Engineer: The target is a bacterial VOC domain-containing protein: MSALDSIEIKAFVPAKDYEQSKAFYQDLGFEMCSTSEMVSYFRHGHSAFLLQSFYTKEFAENLMMHLQVKDVEAWWQHVQASGVIERYGVRAEPPQDQPWRMRDFILSDPSGVLWRIGQNI

The starting antibody Fv, numbered sequentially along each chain, is: VH: QVQLVQSGAEVKKPGSSVKVSCKASGYTFTYHAISWVRQAPGQGLEWMGRIFPNSGTTNYAQKFQGRVTITADKSTSTAYMELSSLRSEDTAVYYCARRGSKKSGMEALEYWGQGTTVTVSS VL: QSVLTQPPSASGTPGQRVTISCSGSSSNIGDVDVNWYQQLPGTAPKLLIYDNNKRARGVPDRFSGSKSGTSASLAISGLQSEDEADYYCAAWDYSLGALVFGGGIKLTVL

Predicted complex (target, then binder):
Amino acid sequence: MSALDSIEIKAFVPAKDYEQSKAFYQDLGFEMCSTSEMVSYFRHGHSAFLLQSFYTKEFAENLMMHLQVKDVEAWWQHVQASGVIERYGVRAEPPQDQPWRMRDFILSDPSGVLWRIGQNI
Amino acid sequence: QVQLVQSGAEVKKPGSSVKVSCKASGYTFTYHAISWVRQAPGQGLEWMGRIFPNSGTTNYAQKFQGRVTITADKSTSTAYMELSSLRSEDTAVYYCARRGSKKSGMEALEYWGQGTTVTVSS
Amino acid sequence: QSVLTQPPSASGTPGQRVTISCSGSSSNIGDVDVNWYQQLPGTAPKLLIYDNNKRARGVPDRFSGSKSGTSASLAISGLQSEDEADYYCAAWDYSLGALVFGGGIKLTVL
Repeated sequence: MSALDSIEIKAFVPAKDYEQSKAFYQDLGFEMCSTSEMVSYFRHGHSAFLLQSFYTKEFAENLMMHLQVKDVEAWWQHVQASGVIERYGVRAEPPQDQPWRMRDFILSDPSGVLWRIGQNI
Repeated sequence: QVQLVQSGAEVKKPGSSVKVSCKASGYTFTYHAISWVRQAPGQGLEWMGRIFPNSGTTNYAQKFQGRVTITADKSTSTAYMELSSLRSEDTAVYYCARRGSKKSGMEALEYWGQGTTVTVSS
Repeated sequence: QSVLTQPPSASGTPGQRVTISCSGSSSNIGDVDVNWYQQLPGTAPKLLIYDNNKRARGVPDRFSGSKSGTSASLAISGLQSEDEADYYCAAWDYSLGALVFGGGIKLTVL
């Protein structure tokens, strides 16, 4: 209809070890829909991002990804059951209520990218 | 206990291929990547590549890209490294290795196979 | 020519402290944790130090690691004859997408 319609917006997520990050997100339950030497397209339901082989410490350690979910407790149980926390040695902290009316938990990826996975309350 | 047991020594002619096996036990095979590292006589360690057995994802050092193929058989908990177009400088001991299970630096290789000697001679 | 640079050899006497160096770049040691391996003659390498300064299982506390900038060091205090071995530093290099090793340093105990 409109020439200015958009379809989606995606972040580029850096990777210190690109192939390890691919394995991490697949083990976590994302689908790798396409992959190349420089960029891989990951999806979970209606949510998507682009994993790239580019890395700087400053970018990775300051990037924060937010994934809004319908059931934060189910997602926390899924992350624990997936084994990624121990397998990749990543930081994870259980769900807590936040002052902005969300219950979320945190999970780092192997490059230090922080994910906040949360549910509106 | 984690154990990595490799296939026996091989003698090969230039231009042929070699396939070395690495049987893993003592852990869930699909949970950890397997790396391959070689060492020519009197030389240092050289990382060749790695496989993540759960996804089948691989990556190879640029020097070996196009000649090395790393595979895994989940049903036998065995990784394989195949090196083609062999030359005399490929004479080396070939190791498989697995990273430790804790958070660690990238590819901190805690568990090592016993090594497989491959000799390439005419 | 190894991506990580180590001197080819070092020596010490029993009971002394020896320091083994390793030099890299911003794409490896500068931003990535360093691991150290010990290799006795005729054996597979053994992980000695991981995450710059943490000792692997069963490694005596006389072995220690440190890192500053793009350089890393392995120190061995109270040197013993069984410490005679080859020592390799290693780190992931995110520019190459590979694990890189130093050339190895032969430690002789006199």

Analyst: Every structure and outcome here is a computed prediction, with no laboratory measurement behind it.

Engineer: The first candidate is VH S101T + VL Y94R. VH S101 grazes target E86, and VL Y94 rests against target K16 and Y55. What is the expected binding outcome?

Analyst: Probably much weaker binding than the start, which remains the current lead. No reliable pose emerges. An arginine beside target K16 could be repelled, but the two mutations' effects can't be separated.

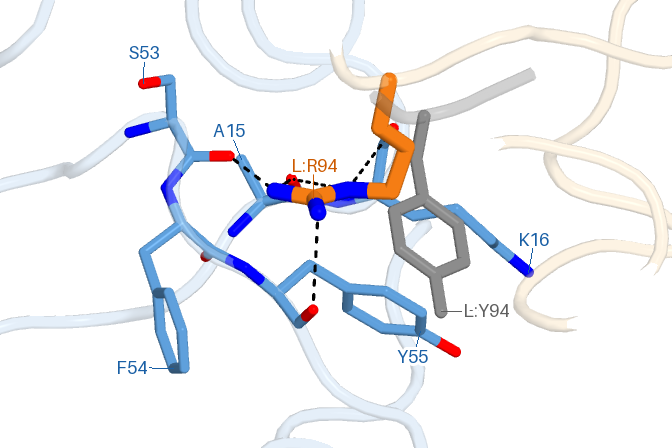
VL Y94R near target K16, F54 and Y55, with the old side chain gray, the new one orange and target residues blue. Throughout, dashed lines are the polar contacts of just the one model drawn; the text goes by what most predictions agree on, which may be fewer bonds.

Engineer: VH Y31 lies against target R87, and VL D31 against target K57. What is your verdict on VH Y31W + VL D31A?

Analyst: Unfavourable; predicted binding drops sharply, and the new contacts are uncertain. Tryptophan may be too bulky beside target R87, while alanine gives up a negative charge near target K57.

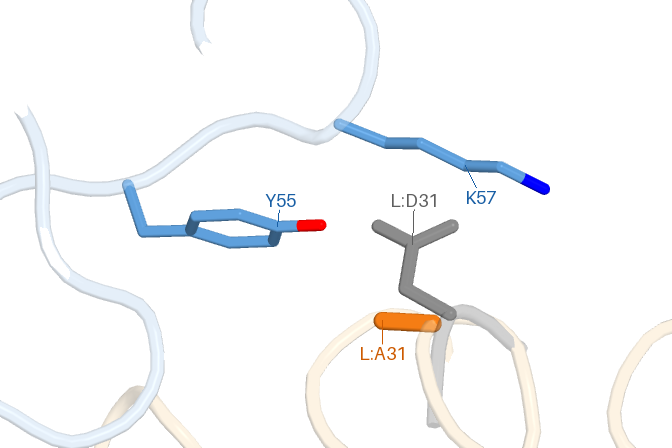
VL D31A overlaid on the earlier pose, with target Y55 and K57.

Engineer: Next is VH N54R + VH N59W + VL W92F + VL Y94F. VH N54 hydrogen-bonds to target D27, and VH N59 touches target E19. VL W92 bonds to target K16's backbone and contacts target D17, while VL Y94 meets target K16 and Y55. Might this bind more poorly?

Analyst: Yes, far poorer binding is expected, with no dependable pose. Phenylalanine lacks tryptophan's ring NH and tyrosine's hydroxyl, so lost polar groups may contribute, as may the larger VH side chains.

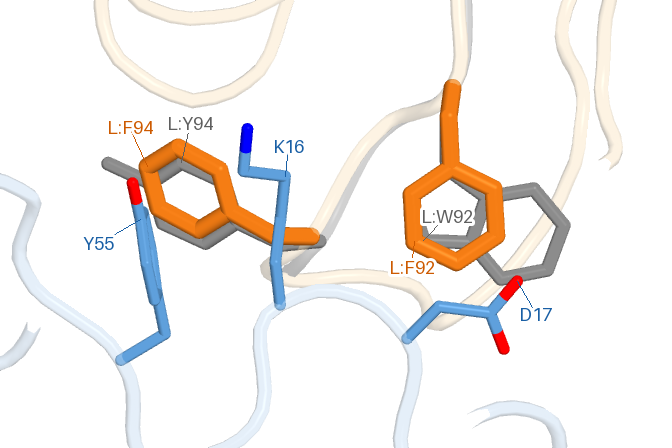
VL Y94F and VL W92F overlaid on the earlier pose, with target K16, D17 and Y55.

Engineer: Consider VH S55D + VH T57D + VH N59G + VL W92Q. VH S55 skims target A23 and Q26, VH T57 and N59 touch target E19, and VL W92 sits against target K16 and D17. Does this give better affinity than the current lead?

Analyst: No, predicted affinity is much poorer, and the binding geometry is unresolved. The aspartates would face a target helix carrying E19 and D27, so repulsion is plausible. Losing the tryptophan ring could also hurt.

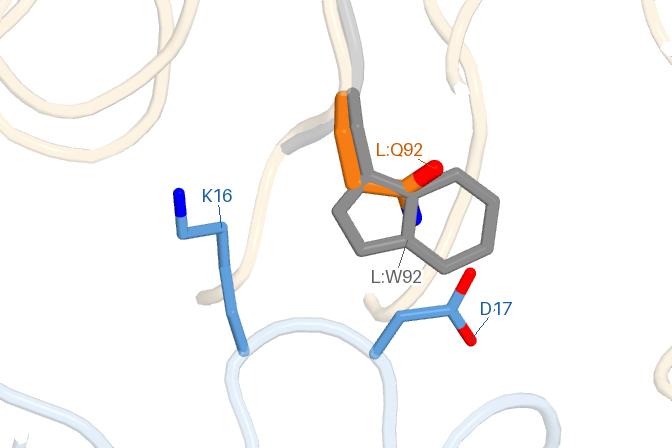
VL W92Q overlaid on the earlier pose, with target K16 and D17.

Engineer: VH Y31 contacts target R87, while VL G97 has no lasting contact. How does VH Y31N + VL G97Q look for binding?

Analyst: Promising: predicted binding improves greatly, and this becomes the current lead. VL Q97, in CDR-L3, hydrogen-bonds to the backbone of target K16 and Y18 and leans on the latter. VH N31 only brushes target R87, which now bonds to VH T30's backbone and touches VH N54. Glutamine probably adds an anchor that glycine couldn't, and the smaller asparagine may let target R87 settle, though neither effect is isolated.

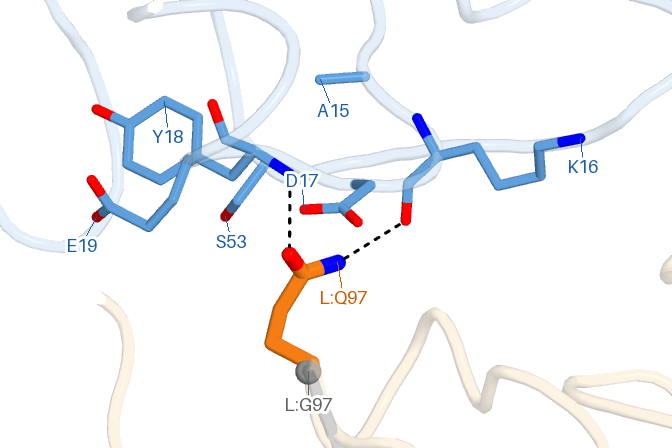
VL G97Q beside target K16, D17, Y18 and E19.

Engineer: VH N54 now bonds to target D27 and touches target R87, and VL D31 still meets target K57. What verdict would you give VH N54Q + VL D31N?

Analyst: Unfavourable; computed binding falls steeply. Both keep their packing, but the bond to target D27 disappears. So do VH R99's bond to target Q20 and VH E107's salt bridge with target K16. Even one extra methylene and one neutralized charge may be enough to unsettle this polar network.

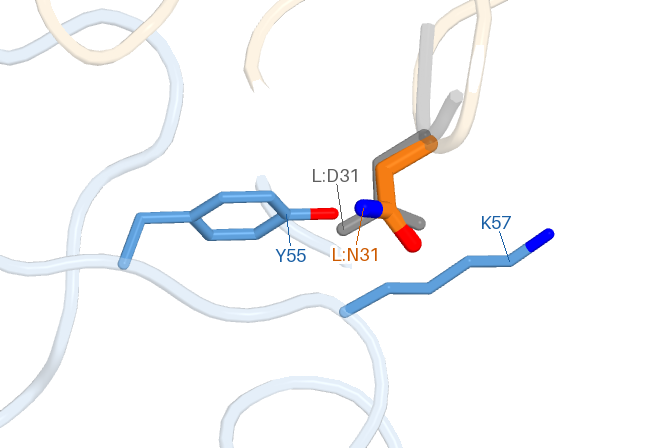
VL D31N beside target Y55 and K57.

Engineer: VL D31Y + VL Y94F changes the residue against target K57 and the one against target K16 and Y55. Might binding be poorer?

Analyst: Yes, it should be much poorer. The complex can't be placed with confidence, so contacts offer no explanation. The missing carboxylate, the missing hydroxyl or the added bulk could each matter.

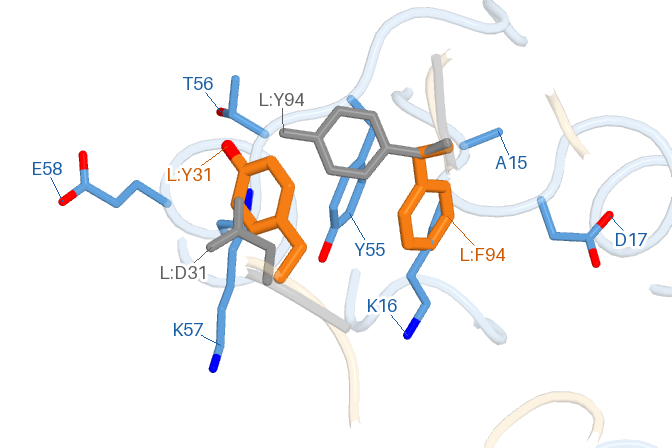
VL D31Y and VL Y94F overlaid on the earlier pose, with target K16, Y55 and K57.

Engineer: Take VH R99S + VH K103R + VH M106V + VL Y94D. In CDR-H3, VH R99 bonds to target Q20, VH K103 has no stable partner, and VH M106 lies on target Y88 and G89. VL Y94 contacts target K16 and Y55. Does affinity exceed the current lead's?

Analyst: No, modelled affinity is far lower, with no trustworthy pose. Removing the aromatic ring at VL 94 is a plausible cause, but any of the four could contribute.

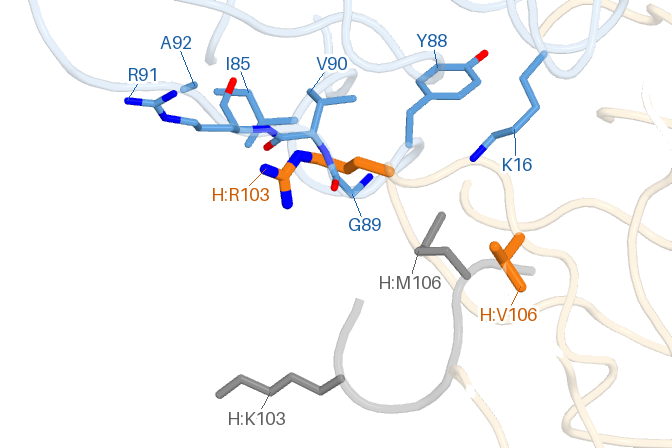
VH M106V and VH K103R overlaid on the earlier pose, with target Y88, G89 and V90.

Engineer: VH N31 lightly touches target R87, and VL Y94 rests on target K16 and Y55. How does VH N31H + VL Y94L look?

Analyst: Poor; predicted binding deteriorates markedly. Histidine presses against target R87 and leucine keeps tyrosine's neighbours. However, VH N54 loses target R87, VH R99 its bond to target Q20, and VL D31 its contact with target K57. The replacements seem to fit locally while disturbing the wider interface.

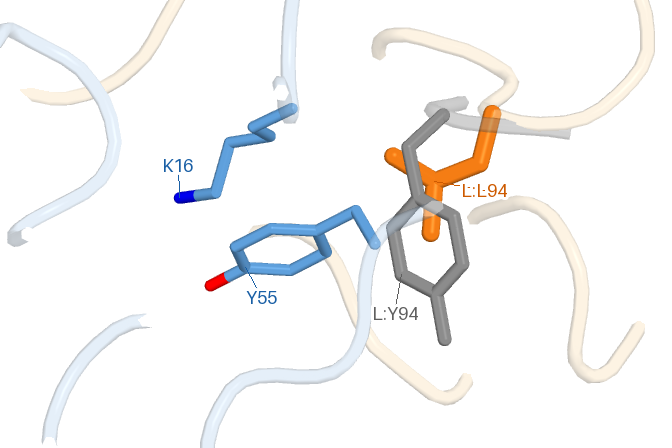
VL Y94L beside target K16 and Y55.

Engineer: VH N59 touches target E19, and VH E107 forms a salt bridge with target K16. What outcome is expected for VH N59E + VH E107D?

Analyst: Probably greatly diminished binding, and the pose is too uncertain to read. Glutamate at VH 59 would sit beside target E19, a likely repulsion, and the shorter aspartate may not reach target K16.

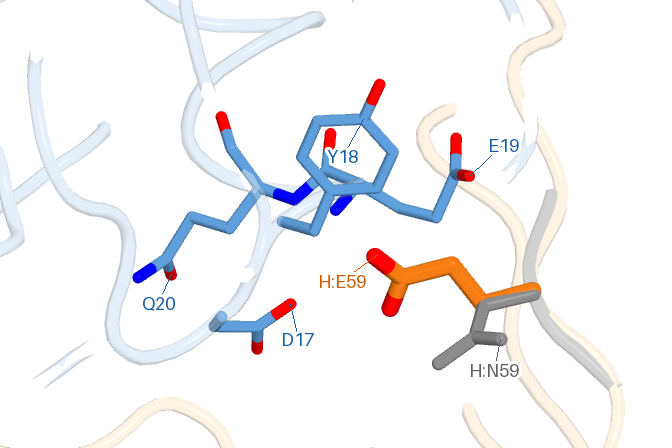
VH N59E overlaid on the earlier pose, with target D17, Y18, E19 and Q20.

Engineer: VH T57 contacts target E19 and A23, and VH M106 target Y88 and G89. Your verdict on VH T57K + VH M106V?

Analyst: Neutral; predicted binding is about flat, so the current lead stays. The lysine only grazes target E19, and valine keeps target Y88. VH K102 gains a backbone bond to target E86, while VH F52 and N54 lose packing on target Y88 and R87, respectively. Gains and losses may cancel.

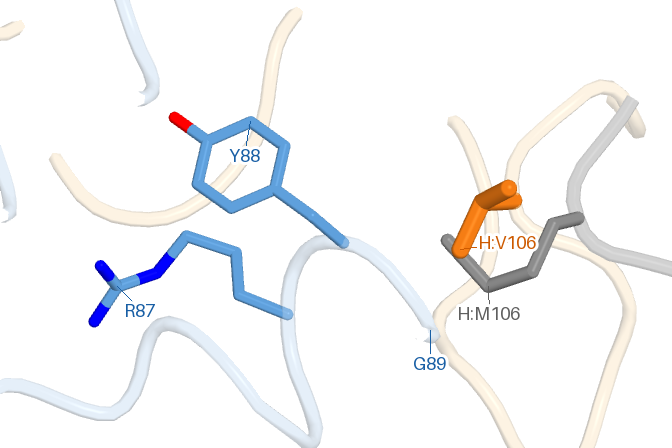
VH M106V beside target R87, Y88 and G89.

Engineer: Now consider VH S55Y + VH M106V + VH E107Y + VL V32N. VH S55 skims target A23 and D27, and VH M106 lies on target Y88 and G89. VH E107 pairs with target K16, which VL V32 just brushes. Does this give better affinity?

Analyst: Yes, predicted affinity is better, making this the current lead. VH Y55, in CDR-H2, covers target A23, Q26 and D27, bonding to that aspartate's side chain and backbone as VH N54 lets go of it. VH Y107 hydrogen-bonds to target D17 and Q20, VL N32 bonds to target K16, and VH V106 makes only light contact. Tyrosine plausibly fills space along the helix that serine left open, but the gain belongs to the whole set.

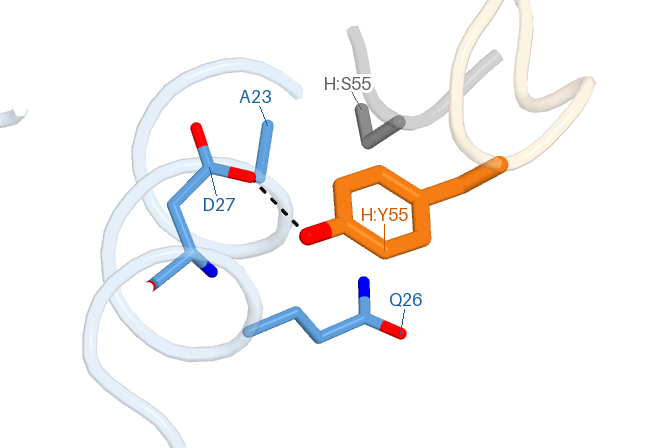
VH S55Y beside target A23, Q26 and D27.

Engineer: VH N59 touches target E19, and VH Y107 has those bonds to target D17 and Q20. How does VH N59V + VH Y107D look?

Analyst: Unremarkable, with computed binding about unchanged, so neither mutation is kept. Valine still meets target E19, while aspartate scarcely reaches target Q20. VH N31 loses its bonds to target R87, but VH K102 engages target E86 and G89. Either the tyrosine's bonds are dispensable or the other changes compensate.

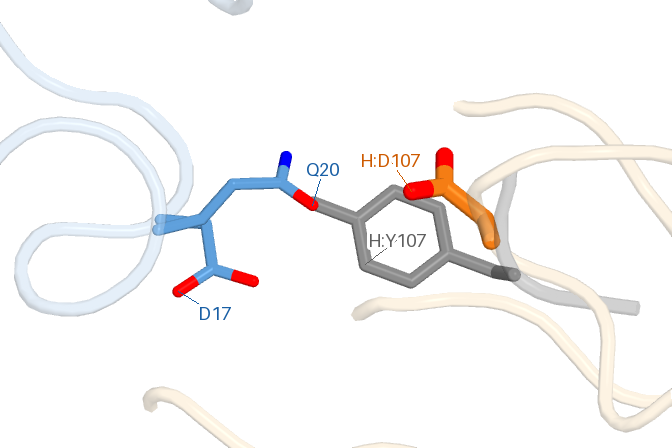
VH Y107D beside target D17 and Q20.

Engineer: In the current lead, VH T57 grazes target E19, and VH R99 bonds to target R87's backbone. What do you expect from VH T57H + VH R99S?

Analyst: Probably improved binding, and both are carried forward. VH H57 nestles against target E19, K22, A23 and M32 and hydrogen-bonds to target Q26. VH S99 has no persistent contact, but VH S101 and the backbone of VH K102 now bond to target E86, while VH N31 loosens its hold on target R87. Histidine's flat, polar ring may suit the helix better than threonine or lysine, and removing arginine may let CDR-H3 resettle. Their separate shares are unknown.

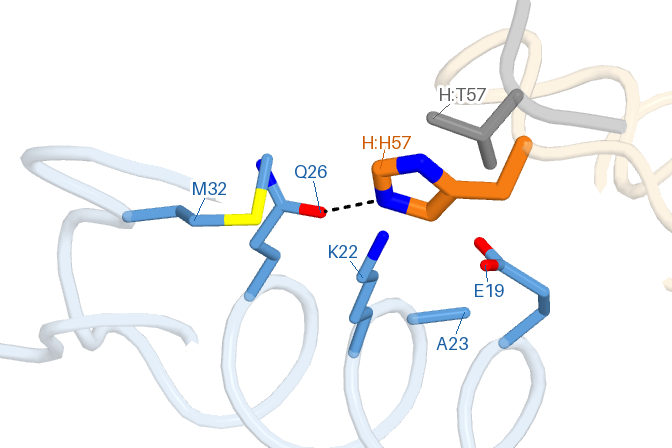
VH T57H beside target E19, K22, A23, Q26 and M32.

Engineer: Which design ranks best overall?

Analyst: That candidate, which is predicted to bind far better than the start. It carries VH Y31N + S55Y + T57H + R99S + M106V + E107Y and VL V32N + G97Q.

Its sequence is: VH: QVQLVQSGAEVKKPGSSVKVSCKASGYTFTNHAISWVRQAPGQGLEWMGRIFPNYGHTNYAQKFQGRVTITADKSTSTAYMELSSLRSEDTAVYYCARSGSKKSGVYALEYWGQGTTVTVSS VL: QSVLTQPPSASGTPGQRVTISCSGSSSNIGDNDVNWYQQLPGTAPKLLIYDNNKRARGVPDRFSGSKSGTSASLAISGLQSEDEADYYCAAWDYSLQALVFGGGIKLTVL

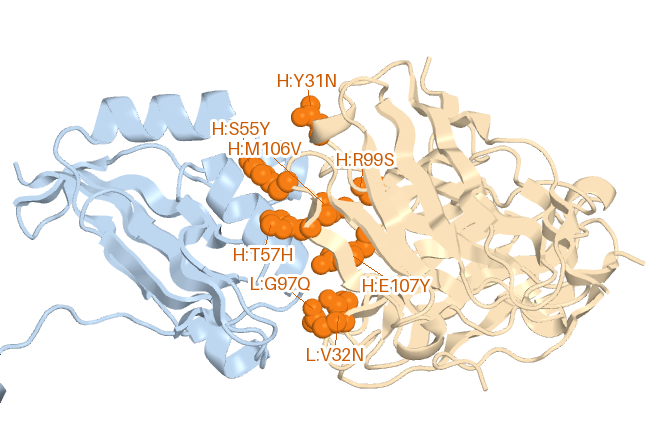
The whole final complex, with the target pale blue, the binder pale orange and side chains that differ from the start as orange spheres.

Engineer: What does this target want from a binder?

Analyst: The predictions favour coverage of three areas, though mutations always come in groups, so individual preferences are inferences.

Around target K16 to Y18, they favour hydrogen-bonding side chains at VL Q97, W92 and N32, plus VH R50's salt bridge with target D17. Alongside, VL Y94 meets target K16 and Y55, and VL D31 meets target K57.

Along the target helix from E19 to D27, they favour rings at VH F52, Y55 and H57, the latter two adding hydrogen bonds, with the short amide of VH N54 again bonding to target D27.

At target E86 to G89, they favour small polar residues at VH N31 and S101, backbone bonds from VH K102 and K103, and a hydrophobic residue at VH 106, where valine suffices.

They argue against large rings at VH 31 and acids on CDR-H2 facing target E19 and D27. They also favour keeping VH N54 and VL D31, W92 and Y94, since every candidate that replaces one is predicted to bind far worse.